Nanobody design against the UPF0235 protein A11Q_525

The site on UPF0235 protein A11Q_525, from Pseudobdellovibrionaceae, posed a problem of mixed chemistry. A helix and its neighboring loops and strand placed acidic and basic side chains beside hydrophobic ones, so a binder had to cover nonpolar surface without stranding charges. All structures and binding outcomes here were computed, and none came from an experiment.

Target sequence: MKLKVLIQPNAKKSEAIGLHDGAVKIKIKAPPVDGAANEALIAFISKTLSIPKKNVTILHGHTGRNKLLEIDYDANVDDVIRLLCQDR

Starting nanobody: QVQLQESGGGLVQAGGSLRLSCAASGSNFSLDSMGWYRQAPGKQRELLASINSKGKTIYADSVKDRFTISRDNAKNTVYLQINSLKPEDTAVYYCNSLRLLPRGGYLSYWGQGTQVTVSS

A model of the two together, with the target as the first chain:
């Protein structure tokens, strides 16, 4: 499934905080450097959904805050949004 | 294990309001993400609003100024206040419960839905 995200780096913890224009807004505990933020984003989704990191691929936006992800996960986009926003 | 029953739908004139209720039976309602969806004829079911176990809410952009989700854990009930209704809000409204499992996967339960019909 494909998921649009809008990241906010330099956060104290990684968490999904809502929707904006069809994208999931995600705070990322990482410096605002593309490699670090991208790794932290993949790790956050992998941990939250309990899936391997290899199932999370950045298709577009490697150098930007707006990203398109491919997630190998058997759920619809709306359920994934809610799962990402659930406090564990 | 979880059973969900929606109520509060009906026929309403454009500009009107309804309060939908979803009563849950089963264990650990307070641990679940609760959500409201709708499905109009010929359309896909869409997420309108969700409230997590700690009370954090999310809304679809199309409804965020008109709809309000809330929960009452003492009554095992989630609500959707739907204001300023338009004919395009006509749909079956569904309640859903989600819980992430500690080792992976999740539990998902659906209600049977309640019809909301908005006349012009």
């Amino acid at each position: 499934m494909k998921l649009k995200v809008l990241i906010q780096p330099n956060a104290k913890k990684s968490e999904a905080i809502g929707l904006h224009d069809g994208a999931v807004k995600i705070k990322i505990k990482a410096p605002p450097v593309d490699g670090a933020a991208n790794e932290a984003l993949i790790a956050f989704i992998s941990k939250t959904l309990s899936i391997p990191k290899k199932n999370v691929t950045i298709l577009h936006g490697h150098t930007g805050r707006n990203k398109l992800l491919e997630i190998d996960y058997d759920a619809n986009v709306d359920d994934v949004i809610r799962l990402l926003c659930q406090d564990r | 294990q979880v059973q969900l029953q929606e109520s509060g739908g009906g026929l309403v004139q454009a500009g009107g309001s309804l309060r939908l209720s979803c009563a849950a039976s089963g264990s650990n309602f307070s641990l679940d993400s609760m959500g409201w969806y709708r499905q109009a004829p010929g359309k896909q079911r869409e997420l309108l609003a969700s409230i997590n176990s700690k009370g954090k809410t999310i809304y679809a952009d199309s409804v965020k100024d008109r709809f309000t989700i809330s929960r009452d854990n003492a009554k095992n009930t989630v609500y959707l206040q739907i204001n300023s209704l338009k004919p395009e809000d006509t749909a079956v409204y569904y309640c859903n419960s989600l819980r992430l499992l500690p080792r992976g996967g999740y539990l998902s339960y659906w209600g049977q839905g309640t019809q909301v019909t908005v006349s012009s």

Numbering runs sequentially along each chain, not by an antibody scheme. All mutations were in the nanobody, and each mutant was built on and compared with the baseline, the best design up to that point.

1. Asn28→Ser + Asp32→Asn + Ile58→Thr + Arg103→Gly touched all three CDRs. Ile58 lay against target Cys85, Asp32 and Arg103 grazed target Gln86 and Ser50 respectively, and Asn28 had no lasting contact. The set was predicted to diminish binding. Thr58 still met Cys85, but binder Ser50 lost its hydrogen bond to target Arg82. No single mutation could be blamed.

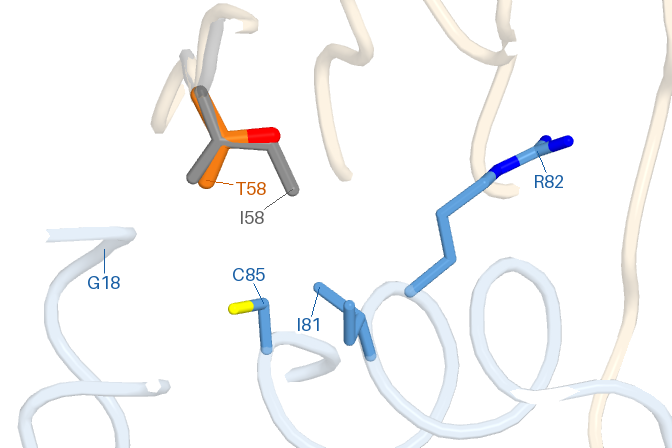
Ile58→Thr near target Ile81, Arg82 and Cys85, with the old side chain gray, the new one orange and target residues blue. Only one of the repeated predictions is pictured each time, with dashes for its possible hydrogen bonds; the text counts only contacts that most of the models share.

2. Leu98→Glu replaced a CDR3 side chain resting on target Asp79, Arg82 and Leu83. It was predicted to be severely damaging, and no reliable binding arrangement emerged. A carboxylate buried beside a leucine and an aspartate probably suffered both desolvation and repulsion.

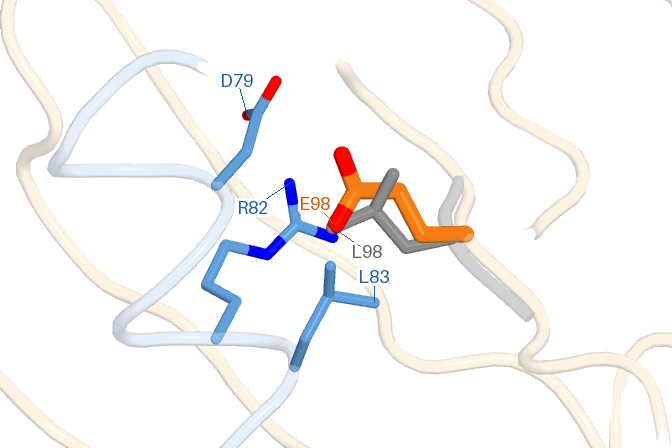
Leu98→Glu, overlaid on the baseline pose, with target Asp79, Arg82 and Leu83.

3. Ser50→Asp + Arg99→Lys changed a CDR2 serine hydrogen-bonded to target Arg82 and a CDR3 arginine with no stable partner. The modelled interface improved, and this mutant became the baseline. Asp50 formed a salt bridge with Arg82, Lys99 brushed target Gln86, and binder Ser33 switched its side-chain hydrogen bond from Arg82 to Gln86. Charge pairing was the likeliest cause, though Asp50 was not tested alone.

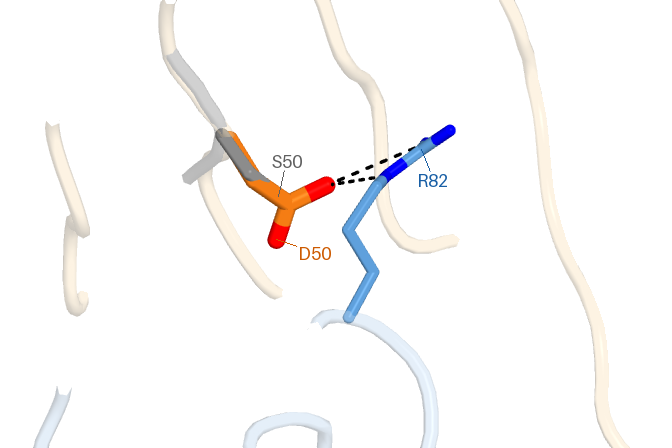
Ser50→Asp beside target Arg82.

4. Asn52→Gln lengthened a CDR2 residue that hydrogen-bonded to the backbone of target Cys85 and Gln86. The mutation was predicted to be tolerated, without gain, so the baseline stood. Gln52 bonded to the backbone of target Arg82 instead, apparently an even trade.

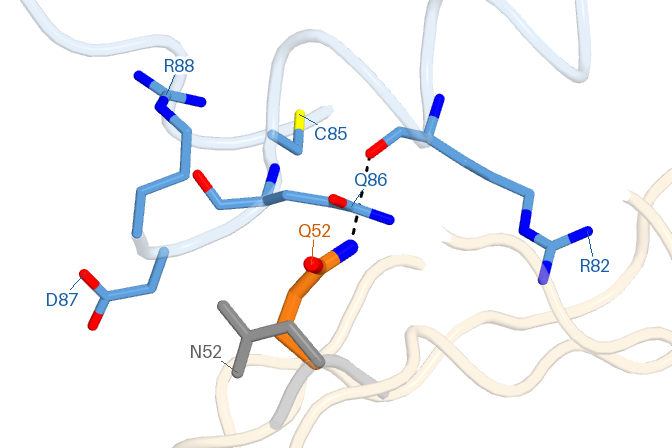
Asn52→Gln with target Arg82, Cys85 and Gln86.

5. Met34→Gln + Tyr106→Met altered a CDR1 residue at the fringe of target Arg82 and a CDR3 ring that covered target Tyr73, Ala75 and Leu83 while hydrogen-bonding to Asp79 and the Asp74 backbone. The pair was computed to be unfavorable. Gln34 stayed peripheral, and Met106 reached only Asp79 and Leu83, making the missing ring the main suspect.

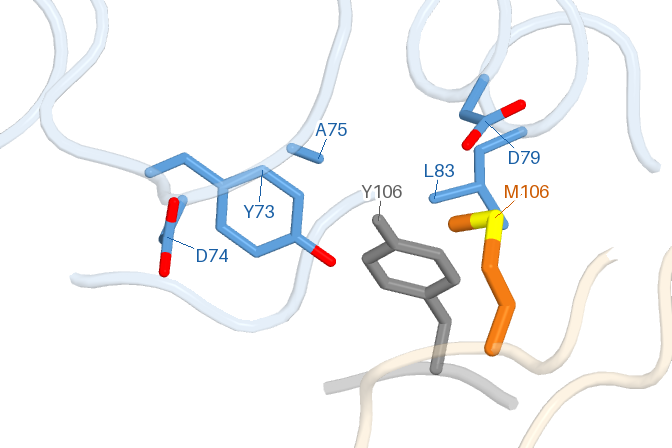
Tyr106→Met among target Tyr73, Asp74, Ala75, Asp79 and Leu83.

6. Ser33→Asp put a charge in CDR1, where the serine bonded to target Gln86 and, through its backbone, to Arg82. Predicted binding diminished. Asp33 kept only the backbone bond, and binder Asn52 lost its bonds to the target backbone. A second carboxylate near binder Asp50 may have been hard to accommodate.

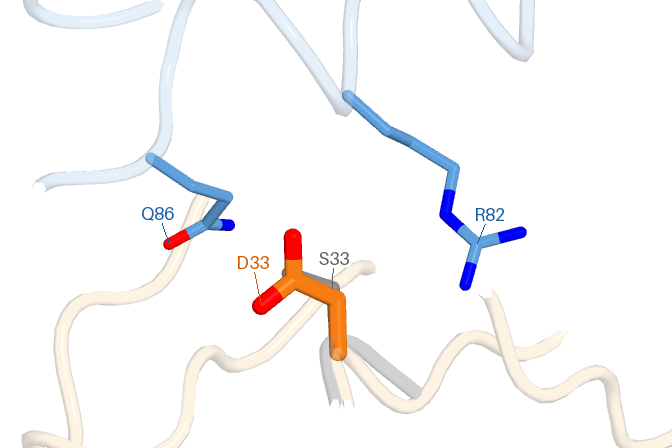
Ser33→Asp with target Arg82 and Gln86.

7. Met34→Arg + Leu101→Val changed residues that only skimmed target Arg82 and Ser50, respectively. Predicted binding was essentially unchanged, and neither was kept. Arg34 remained marginal and Val101 made no lasting contact, suggesting that neither side chain carried much of the interface.

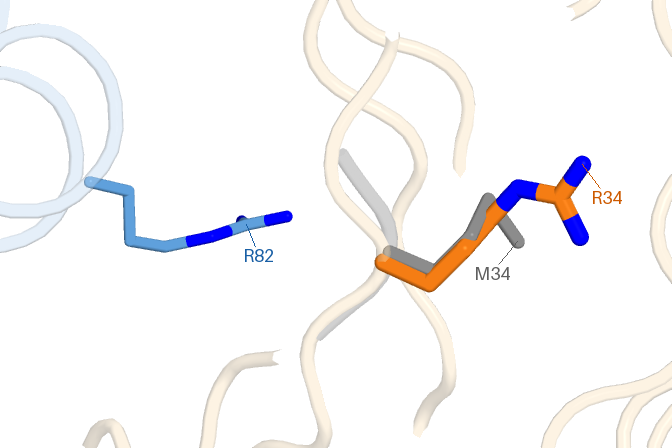
Met34→Arg near target Arg82.

8. Tyr106→Met, alone this time, removed the ring lying on target Tyr73, Ala75 and Leu83 and its bonds to Asp74 and Asp79. The modelled interface deteriorated. Met106 reached the same nonpolar residues but formed neither hydrogen bond, and the binder's framework lost bonds to target Asp78 and Asp79. A flexible chain seemed a poor substitute for a rigid ring with a polar tip.

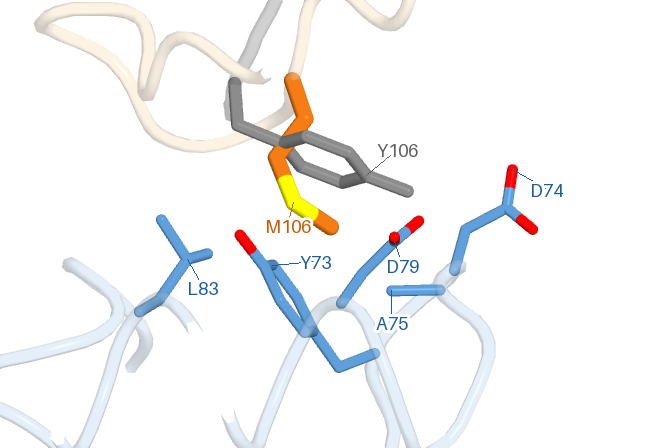
Tyr106→Met with target Tyr73, Asp74, Ala75, Asp79 and Leu83.

9. Ser33→Asp + Asp50→Ser + Lys54→Glu + Ile58→Tyr rearranged the charges of CDR1 and CDR2. Ser33 had bonded to target Gln86, Asp50 had paired with Arg82, Lys54 had grazed Asp87 and Arg88, and Ile58 had rested on Cys85. The combination was computed to be strongly unfavorable. Asp33 took over the salt bridge, but Glu54 found no partner and Tyr58 only skimmed target Leu19 and Ile81. A salt bridge to Arg82 was evidently not sufficient by itself.

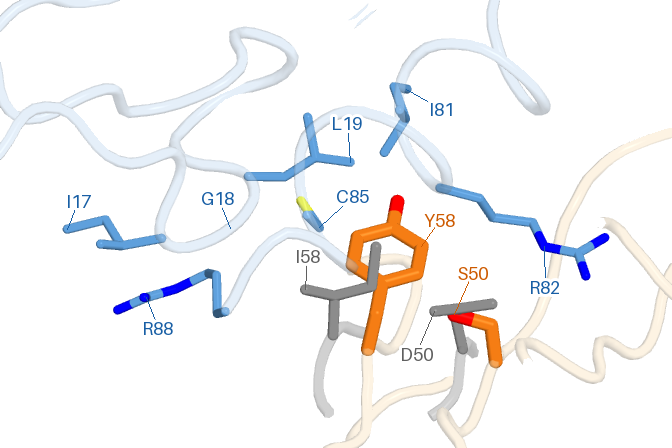
Ile58→Tyr and Asp50→Ser near target Leu19, Ile81, Arg82 and Cys85.

10. Leu98→Gly removed the side chain lying across target Asp79, Arg82 and Leu83, at a position whose backbone bonded to Gln86. Predicted binding diminished sharply. Gly98 held no stable contact and the nanobody shifted on the target, implying that hydrophobic bulk here anchored the pose.

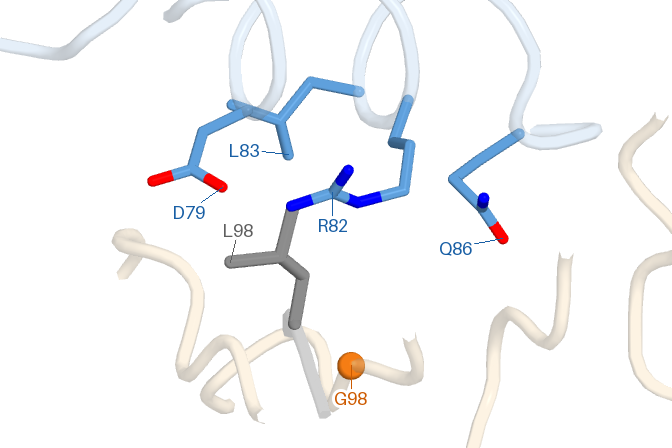
Leu98→Gly with target Asp79, Arg82, Leu83 and Gln86.

11. Ile58→Thr + Leu98→Phe changed the residue on target Cys85 and the one spanning Asp79, Arg82 and Leu83. Together they were predicted to be highly damaging. Both kept those neighbors, but the backbone bond from position 98 to target Gln86 disappeared, as did framework bonds to target Asp78 and Asp79. The ring may have been too bulky, although Thr58 could have contributed.

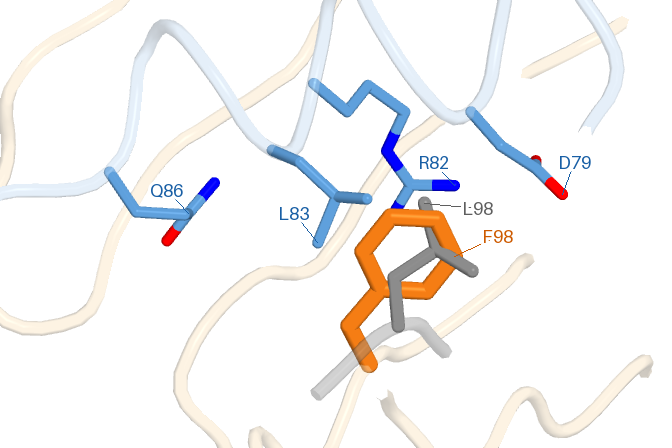
Leu98→Phe against target Asp79, Arg82, Leu83 and Gln86.

12. Lys54→Thr shortened a CDR2 residue loosely associated with target Asp87 and Arg88. This was computed to be unfavorable. Thr54 gained a hydrogen bond to the Arg88 backbone, while binder Asn52 and Leu98 lost bonds to target Gln86 and binder Thr57 lost its bond to Arg88. The new contact apparently came at its neighbors' expense.

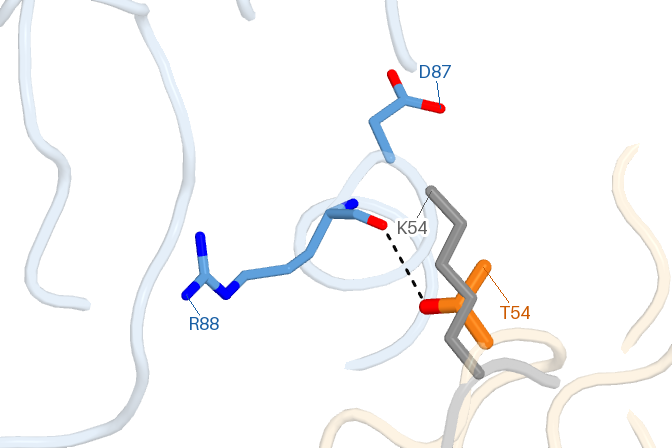
Lys54→Thr beside target Asp87 and Arg88.

13. Lys99→Ser + Leu101→Ile changed CDR3 residues in slight contact with target Gln86 and Ser50, respectively. The modelled interface deteriorated. Neither new residue engaged the target, and framework bonds to target Asp78 and Asp79 were lost. The mutated residues' own contacts did little to explain this.

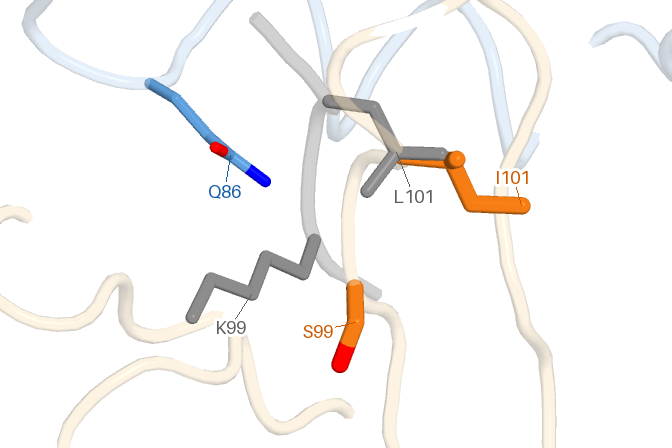
Lys99→Ser and Leu101→Ile, shown with target Gln86.

14. Ser33→Gly + Met34→Ile + Lys54→Asn + Leu101→Ile replaced the serine bonded to target Gln86 and residues on the margins of target Arg82, Asp87, Arg88 and Ser50. The set was predicted to be tolerated but no better, and was not kept. Gly33 retained the backbone bond to Arg82, and Asn54 bonded to the Arg88 backbone. The serine hydroxyl and the lysine charge thus seemed dispensable in this combination.

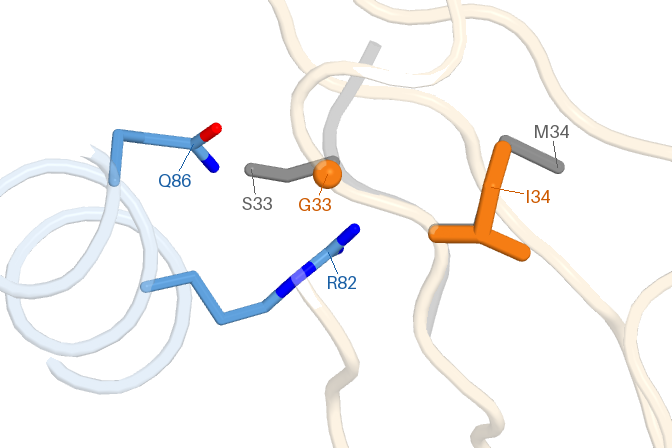
Ser33→Gly and Met34→Ile with target Arg82 and Gln86.

15. Lys56→Tyr exchanged a CDR2 side chain lying against target Arg88. It was predicted to boost binding and joined the baseline. Tyr56 kept that contact, even as bonds from binder Thr57 to Arg88 and binder Tyr106 to target Asp79 lapsed. An aromatic face, capable of a cation–π interaction, plausibly suited the arginine better than another positive charge.

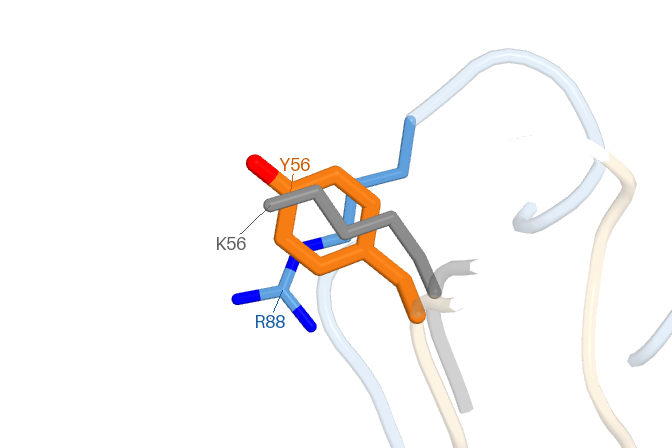
Lys56→Tyr against target Arg88.

16. Asp50→Arg + Ile58→Thr + Leu100→Trp + Arg103→Ile altered CDR2 and CDR3. Asp50 had paired with target Arg82, Ile58 now lay on Gly18, Leu100 contacted Thr48, Leu83 and Gln86, and Arg103 grazed target Ser50. The modelled interface deteriorated drastically, leaving no dependable pose. Repulsion between Arg50 and Arg82 was a likely cause, perhaps compounded by the bulk of Trp100.

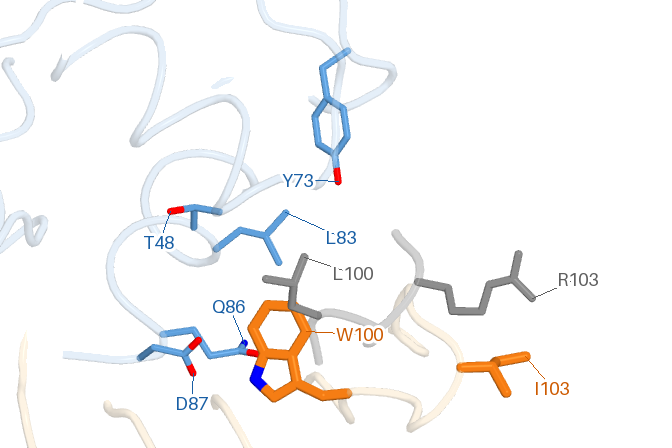
Leu100→Trp and Arg103→Ile, overlaid on the baseline pose, with target Thr48, Tyr73, Leu83 and Gln86.

17. Met34→Ile + Ile58→Phe + Leu98→Ile + Gly104→Ser changed the residue on target Gly18 (Ile58), the anchor on Arg82 and Leu83 (Leu98), and peripheral residues near target Arg82, Leu49 and Ser50. The set was predicted to be advantageous and became the baseline. Phe58 spread across target Gly18, Leu19, Ile81, Arg82 and Cys85, and Ile98 also reached Asp79, while Ile34 and Ser104 offered little direct contact. Broader hydrophobic coverage probably outweighed the loss of some hydrogen bonds, though no mutation was isolated.

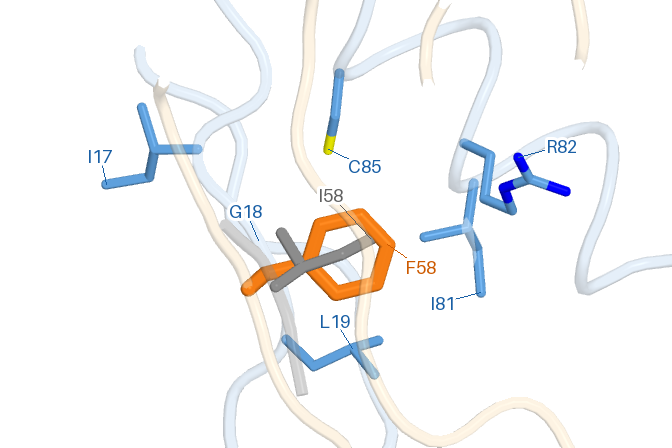
Ile58→Phe among target Gly18, Leu19, Ile81, Arg82 and Cys85.

18. Tyr56→Phe + Phe58→Tyr + Arg103→Lys + Tyr106→His varied the rings on target Arg88, the Leu19–Ile81 patch and the Tyr73–Ala75 patch, plus the arginine near target Ser50. Predicted binding diminished. Phe56 added contacts with target Ile17 and Cys85, and Tyr58 and Lys103 gained hydrogen bonds to target Arg82 and Ser50. His106 bonded to Tyr73 but lost Ala75 and Asp79. The smaller ring at 106 or a buried hydroxyl at 58 may have been responsible.

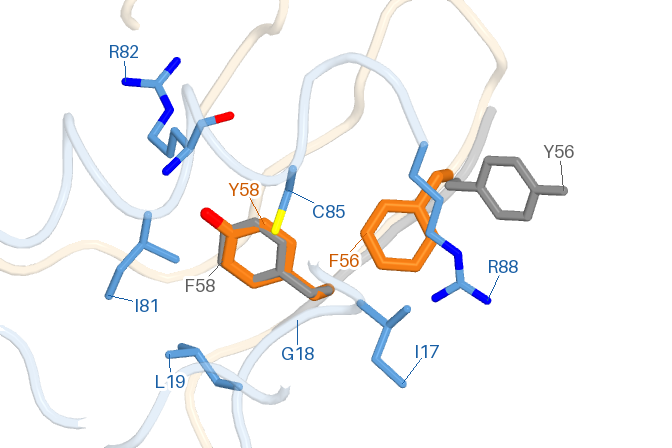
Phe58→Tyr and Tyr56→Phe with target Ile17, Leu19, Ile81, Arg82, Cys85 and Arg88.

Mutant 17 was the best design overall, with a confidently modelled interface and predicted binding far better than at the start. It carried Met34→Ile + Ser50→Asp + Lys56→Tyr + Ile58→Phe + Leu98→Ile + Arg99→Lys + Gly104→Ser.

Final nanobody: QVQLQESGGGLVQAGGSLRLSCAASGSNFSLDSIGWYRQAPGKQRELLADINSKGYTFYADSVKDRFTISRDNAKNTVYLQINSLKPEDTAVYYCNSIKLLPRSGYLSYWGQGTQVTVSS

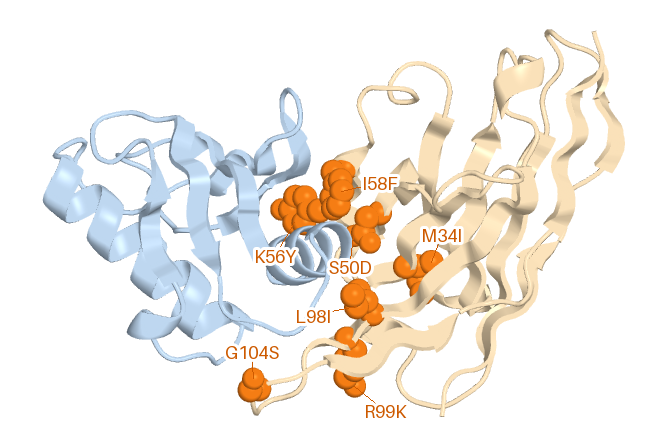
The final complex, with the target pale blue, the binder pale orange and side chains differing from the start as orange spheres.

The predictions favored a binder organized around target Arg82, with aspartate at binder position 50 supported by hydrogen bonds from binder Tyr37 and Asn96. They favored a branched aliphatic residue at 98 over target Leu83, tyrosine at 106 on target Tyr73 and Ala75, and tyrosine at 56 against target Arg88. With less certainty, they favored phenylalanine at 58 over target Leu19, Ile81 and Cys85. A small neutral residue suited position 33, and an amide suited 52. They disfavored glutamate or glycine at 98, aspartate at 33, threonine at 54 and methionine at 106. Phenylalanine at 98, arginine at 50 and threonine or tyrosine at 58 appeared only in unfavorable combinations, which made them suspect without establishing their individual effects.